# Shaping a minibinder against a Tsi6 domain protein

An arginine stands out on one helix of the target, offering a partner both a positive charge and a long stem to lean against. Around it lies a mixed surface of hydrophobic side chains, glutamines and glutamates. The target is a Tsi6 domain-containing protein from unclassified Ideonella, possibly just one domain of it, and the binder is a 63-residue miniprotein with an N-terminal loop and three helices.

Target sequence: MTHPSPIPQALTRCLELLQTHPHSQPLQSCKAQLEYLQELVDGRRQDAQRLNEIILGVYAAREFEALDMGFAEMLYAVEDVVKTLKA

Starting binder: QNAPPPFASGEYREEHEAYVEANRLKDRGDRAGTLAVLLRVFAKRGVPEDSREYRRIMELYLQ

Here is the predicted structure of the unmutated complex.
């Protein structure tokens, strides 16, 4: 049985957090990065060069371990996926 | 031909771009350059060397 994909899991949680923090620029940035990754993985986008612009692990360490550790862990899991996409 | 918008805006834009440069240096295997960028960002933001944030980011880029 396969694991749930971390990108849609993180995006769902990011959108939930945005409902209560709609002006959070860290969350808005995470949403944009996760949407890009989802589109890339789904084949709806082909510009893989922006993978180098993904810094979700930095946002996890800087912003979210104190605020929502579960979301931070999801972002670290997404960073592992990004590493494999860049290989 | 149009450039997509950056992932960060406002006060986070410059720092996001610095971490993107660190990604480029890391992907090229330039560990000294990567460290120099991280130390510059940490100094500008006042991130203490003994903080969890410092350790986690160092691990993300230099481990």
């Amino acid at each position: 049985m396969t694991h749930p994909s971390p990108i849609p899991q993180a995006l769902t949680r990011c959108l939930e957090l945005l409902q209560t923090h709609p002006h959070s620029q860290p969350l808005q940035s995470c949403k944009a990065q996760l949407e890009y990754l989802q589109e890339l993985v789904d084949g709806r986008r082909q510009d893989a060069q922006r993978l180098n612009e993904i810094i979700l692990g930095v946002y996890a360490a800087r912003e979210f371990e104190a605020l929502d550790m579960g979301f931070a862990e999801m972002l670290y899991a997404v960073e592992d996926v990004v590493k494999t996409l860049k290989a | 031909q149009n450039a997509p918008p950056p992932f960060a805006s406002g006060e986070y834009r410059e720092e996001h771009e610095a971490y993107v440069e660190a990604n480029r240096l890391k992907d090229r295997g330039d560990r000294a350059g990567t460290l120099a960028v991280l130390l510059r960002v940490f100094a500008k933001r006042g991130v203490p060397e003994d903080s969890r944030e410092y350790r986690r980011i160092m691990e993300l880029y230099l481990q």

Nothing here is measured at the bench: the structures and all effects on binding are computed predictions.

That arginine is the target's R62, which forms a salt bridge with E15 on the binder's first helix. Each candidate below is made from the template, meaning the best design so far, and its edits carry forward only if it becomes the new template.

## The first helix and the N-terminal loop

What happens with V20D and D27W, on the binder's first helix? V20 rests against target E53, and D27 forms a salt bridge with target K86. Predicted binding is weaker. D20 puts a negative charge beside the target's glutamate, while W27 touches K86 but cannot pair with its charge. Either change could account for the loss.

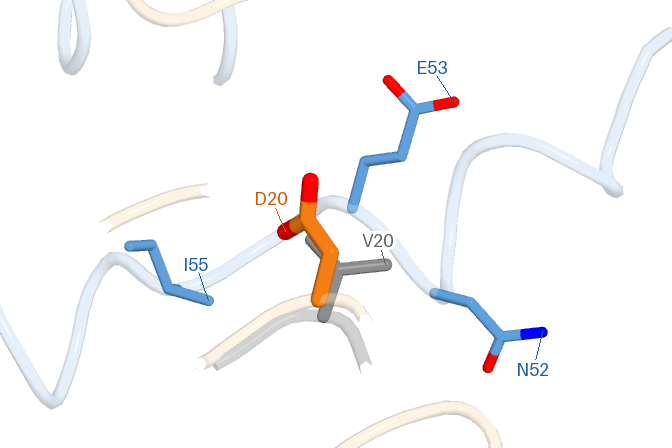
V20D near target N52, E53 and I55, with the old side chain in gray, the new one in orange and target residues in blue. In every panel, a dashed line is a polar contact in that particular model; the description keeps to bonds found in a majority of the models.

How do F7K and H16W fare together? In the binder's loop, F7 makes a backbone hydrogen bond to target S29 and fills a pocket lined by A32, Q33, Y36, R50, E53 and I54. On the first helix, H16 touches target I55 and hydrogen bonds to Y59 and the E53 backbone. The pair is predicted to be neutral. The binder settles differently, with K7 against target Q25, W16 against I55 and V58, and the loop's contacts with R50 gone. The contacts do not explain why leaving the pocket costs so little.

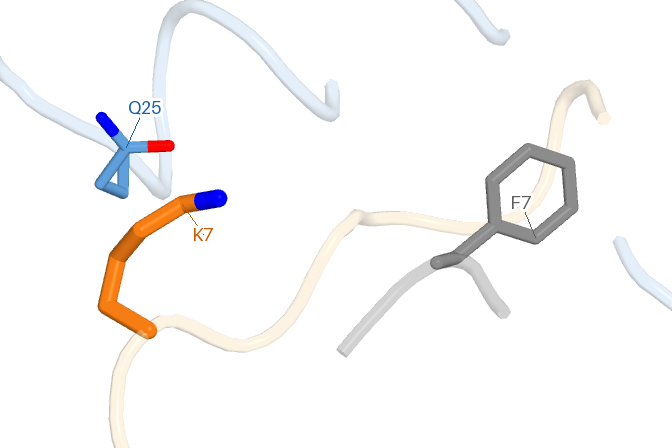
F7K beside target Q25, with the old binder overlaid on the new pose.

Does A3F matter, at a loop position where alanine makes no lasting contact with the target? This candidate scores level with the template. F3 finds no steady partner either, perhaps because F7 already occupies the pocket.

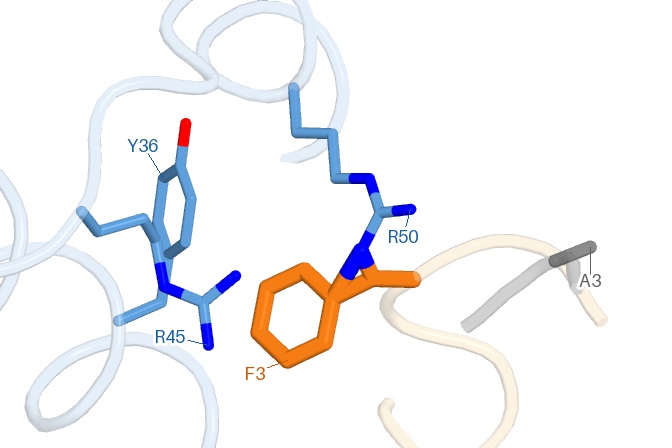
A3F with target Y36, R45 and R50, the old binder overlaid on the new pose.

What about P4M, which replaces a loop proline lying against target R50? Predicted binding is essentially unchanged. M4 has no stable contact with the target, which suggests that the proline's contact is worth little here.

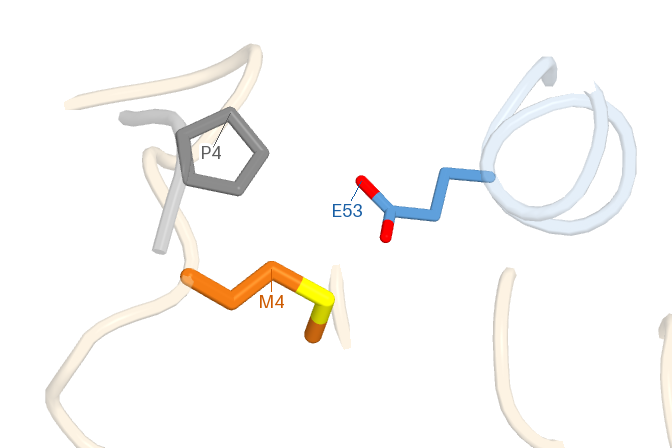
P4M and target E53, with the old binder overlaid on the new pose.

What comes of combining F7Y with Y12Q? F7 sits in the target's Y36 pocket, and Y12, on the first helix, lies against target Q25, P26 and R62. The candidate outperforms the template in silico and takes its place. Y7 is out of the pocket, and both new residues only graze target Q25. The loop lets go of R50, and binder H16 loses its backbone hydrogen bond, while binder P6, H16 and R24 gain packing against target Q28, Y59 and N52, respectively. The benefit may come from this wider rearrangement, and neither edit can claim it alone.

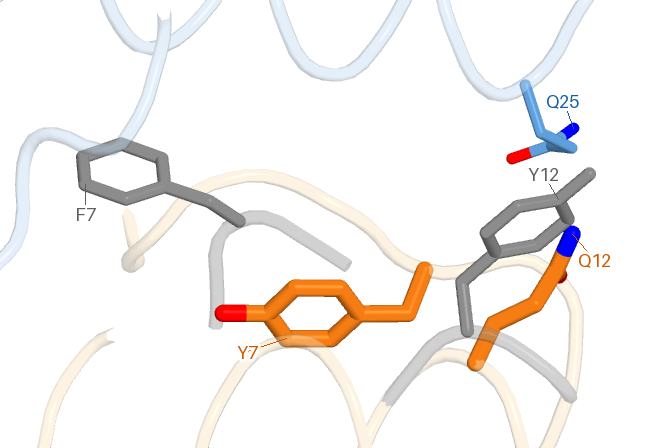
F7Y and Y12Q beside target Q25, with the old binder overlaid on the new pose.

## Around the target's R62 and Y36

Where do A8K and R45V take this template? A8, in the loop, brushes target Q25, and the binder's R45, on the second helix, leans against target R62 despite their matching charges. The pair is predicted to be deleterious. Neither new side chain keeps hold of the target. Arginines can stack against one another, so that contact may be worth more than its repulsion costs, though the lysine could equally be responsible.

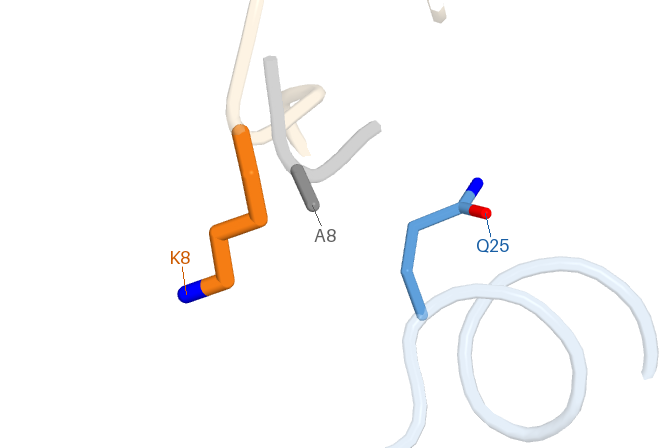
A8K shown with target Q25.

What does A3F do now that the template carries Y7 and Q12, and A3 lightly touches target R50? Predicted binding is stronger, and the edit is kept. F3 settles among target A32, Q33, Y36, R50, E53 and I54, the very pocket F7 has left. Elsewhere, binder R52 gains a hydrogen bond to the backbone of target A61, and binder P6 parts from Q28. The likely lesson is that an added aromatic ring helps only when there is a vacant place to bury it.

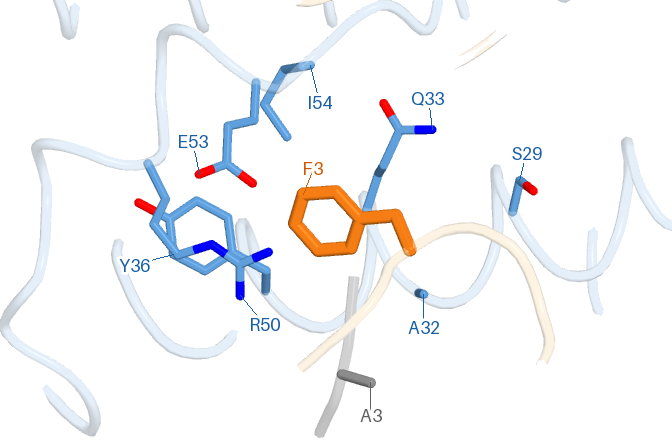
A3F with target S29, A32, Q33, Y36, R50, E53 and I54, the old binder overlaid on the new pose.

## The first helix opposite the target's Q25

How much does one methylene group count? Q12N shortens the binder glutamine that rests on target Q25 while keeping its amide. The candidate scores far below the template. N12 makes no steady contact, and although binder I57 now meets target A61, binder V20 leaves I55, R24 loses a salt bridge with target E53, and R52 loses its bond to A61. Asparagine is probably too short to reach Q25, with effects that spread along the interface.

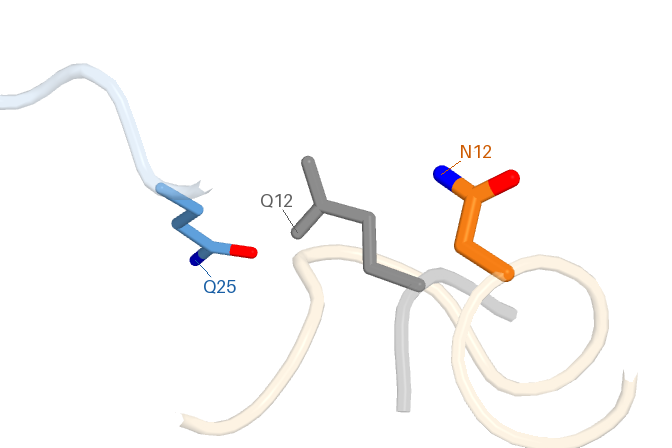
Q12N shown with target Q25.

And Q12Y, which swaps that same Q25-facing glutamine for the original tyrosine? It underperforms in silico. Y12 lies against target P26 instead, and binder V20 again loses target I55. In this template, glutamine seems to have a useful size, reaching Q25 without the bulk of a ring.

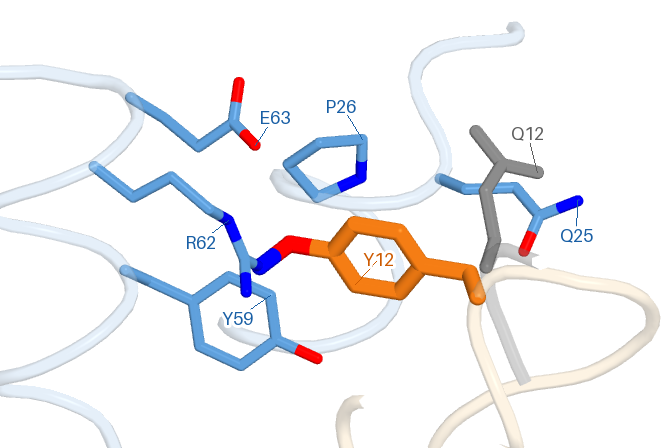
Q12Y with target Q25, P26, Y59, R62 and E63.

## Across the first and third helices

What follows when N23A and Y61F each remove a polar group? N23, on the first helix, hydrogen bonds to the backbone of target N52 and I54, and Y61, on the third, sits against target V58. The score is about the same. F61 preserves the V58 contact, while A23 only skims N52, I54 and I55. The asparagine's bonds may do little more than repay the cost of shedding water, although the two edits could also offset each other.

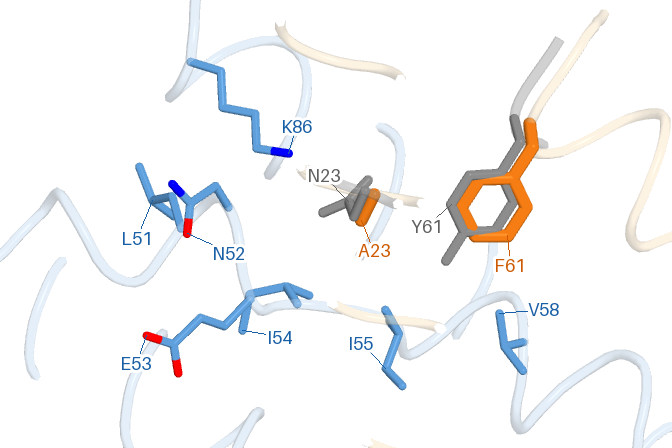
N23A and Y61F with target L51, N52, E53, I54, I55, V58 and K86.

How does the binder respond to Q12A with R56L? Q12 contacts target Q25, while R56, on the third helix, touches target A61 and forms a salt bridge with E65. This candidate is inferior by the score. A12 has no steady partner, and L56 keeps A61 but loses the charge pair. Binder R52 also loses its bond to A61, though P6 gains a backbone hydrogen bond to target Q25. Both edits remove a plausible source of attraction, so the blame cannot be divided.

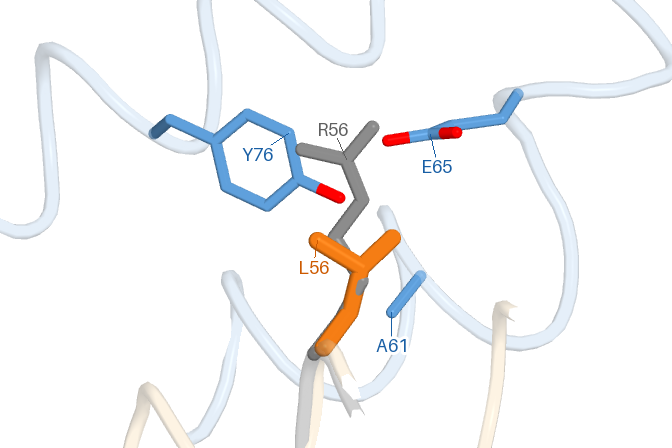
R56L with target A61, E65 and Y76.

## The loop between the target's R50 and Q25

What is the effect of Q1N and P4M, on either side of the binder's F3? Q1 makes a backbone hydrogen bond to target R50, and P4 has only glancing contact with Q25 and S29. The pair is predicted to be beneficial, and this candidate becomes the template. N1 keeps the R50 bond, M4 lies against Q25, and F3 gains a backbone hydrogen bond to target S29. Removing a rigid proline may let the loop seat more closely, but a contribution from N1 cannot be excluded.

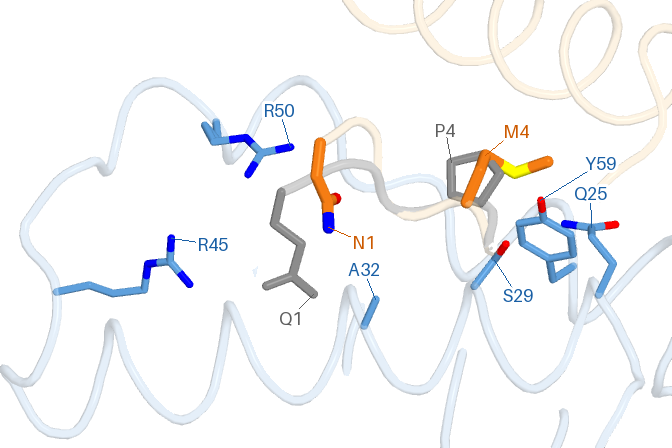
P4M and Q1N with target Q25, S29, A32, R45, R50 and Y59.

What if Y7F and Q12Y restore both original aromatics? In this template, Y7 rests on target H23 and Q12 on target Q25. Predicted binding is much weaker. The binder moves, F7 retakes the Y36 pocket and the S29 bond, and Y12 spreads over target Q25, P26 and R62. Other starting contacts return, but F3 loses target S29 and A32, and N1 loses its bond to R50. The two phenylalanines appear to compete for one pocket, though Y12, already unfavorable as a single edit, may share the responsibility.

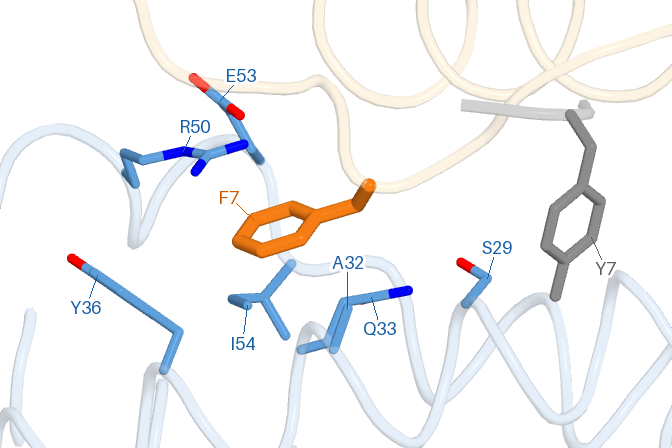
Y7F with target S29, A32, Q33, Y36, R50, E53 and I54, the old binder overlaid on the new pose.

Does M4L change things where the loop's methionine meets target Q25? The edit is predicted to be neutral, so M4 stays. Leucine makes the same contact, suggesting that either medium-sized hydrophobic side chain serves.

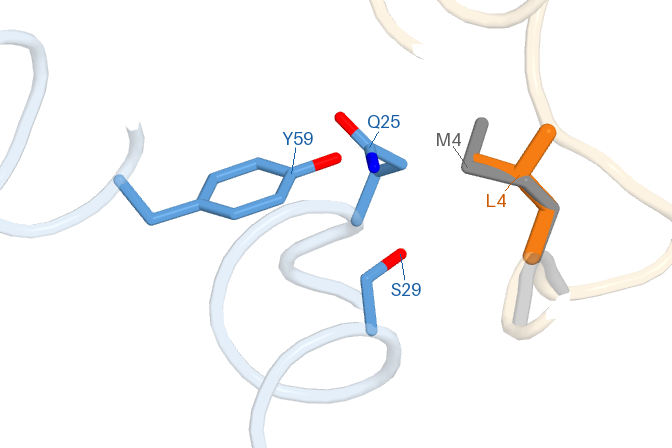
M4L with target Q25, S29 and Y59.

## The helices facing the target's R62 and E65

What does E53A do on the third helix, where the binder's own E53 lies against target R62? It scores on a par with the template. A53 only brushes target A61 and R62. The glutamate makes no salt bridge with that arginine, which may be why trimming it costs so little.

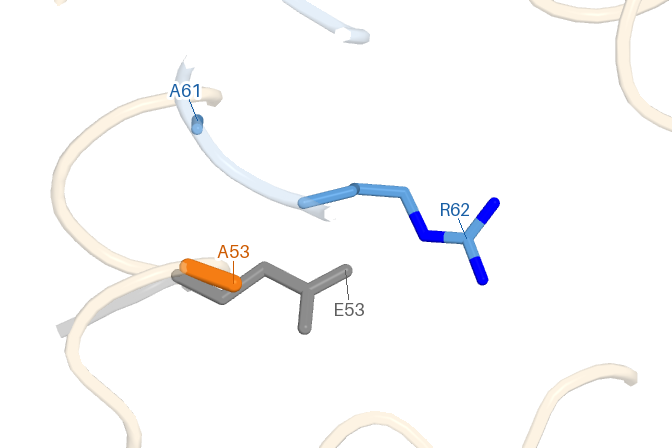
The binder's E53A with target A61 and R62.

Next door, how does R52H fare, given that the binder's R52 lies along target E65 and forms a salt bridge with it? Predicted binding holds steady. H52 still touches E65 and now hydrogen bonds to it, so one polar interaction plausibly substitutes for the other.

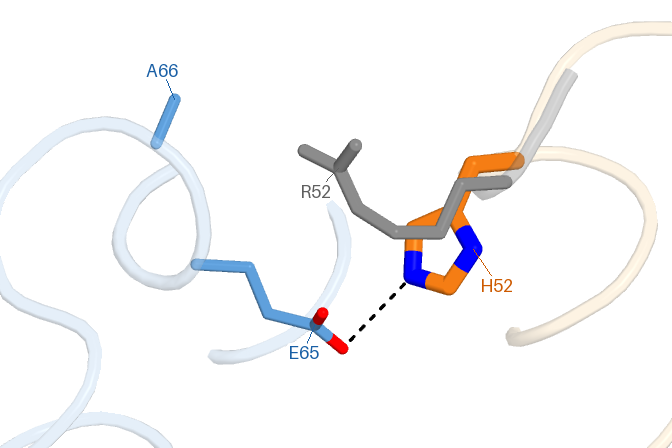
R52H with target E65 and A66.

What happens when Q12Y is paired with E53R, replacing the binder residues that rest on target Q25 and R62, respectively? The candidate underperforms in silico by a wide margin. Y12 touches target Q25 and Y59, hydrogen bonding to the Q25 backbone and to Y59. R53 bonds to the backbone of target R62, and binder M4 loses Q25. Those new bonds do not explain the drop. Tyrosine may displace the loop, and a positive charge beside R62 may add a penalty.

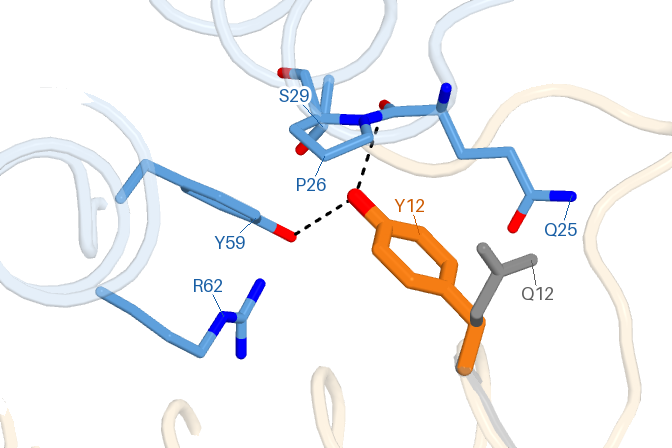
Q12Y with target Q25, P26, S29, Y59 and R62.

## The whole interface

The best design overall is the template produced by Q1N and P4M. It carries Q1N, A3F, P4M, F7Y and Y12Q, scores far above the starting binder, and has a confidently predicted interface.

Final binder: NNFMPPYASGEQREEHEAYVEANRLKDRGDRAGTLAVLLRVFAKRGVPEDSREYRRIMELYLQ

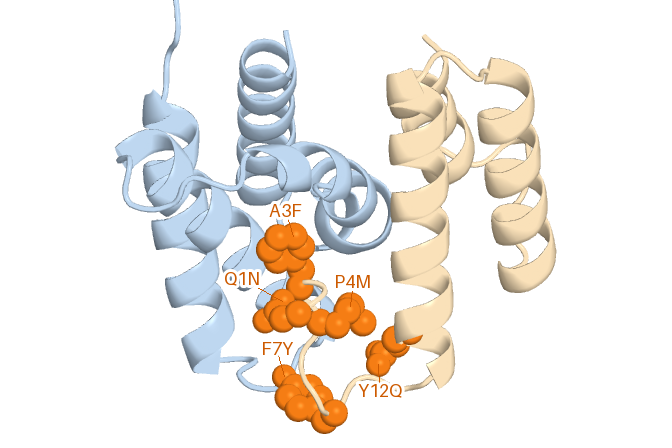
The final complex, with the target in pale blue, the binder in pale orange and side chains that differ from the start as orange spheres.

The predictions favor a single phenylalanine in the target's Y36 pocket, supplied from binder position 3, with tyrosine at position 7 lying outside it. Backbone hydrogen bonds to target R50 and S29 hold the surrounding loop, and either methionine or leucine suits position 4. At position 12, glutamine is preferred: every candidate that replaces it scores lower, even when the replacement also reaches target Q25.

The helices supply the rest of the modelled interface. Binder H16, Y19, V20, L60 and Y61 cover the target's surface around I55, G57, V58, Y59 and Y76 with aromatic and hydrophobic side chains, while R56 lies against target A61 and Y76. Binder E15, R24, D27 and R52 pair with the opposite charges of target R62, E53, K86 and E65. Most of these positions are never edited alone, so their individual worth is uncertain. There is room for histidine at binder position 52, alanine at 53, or N23A together with Y61F.

The predictions discourage a shorter or aromatic residue at position 12. With less certainty, because the evidence comes from paired edits, they also argue against a rival phenylalanine at position 7, new like charges beside target E53 or R62, and giving up the contacts of the binder's D27, R45 or R56.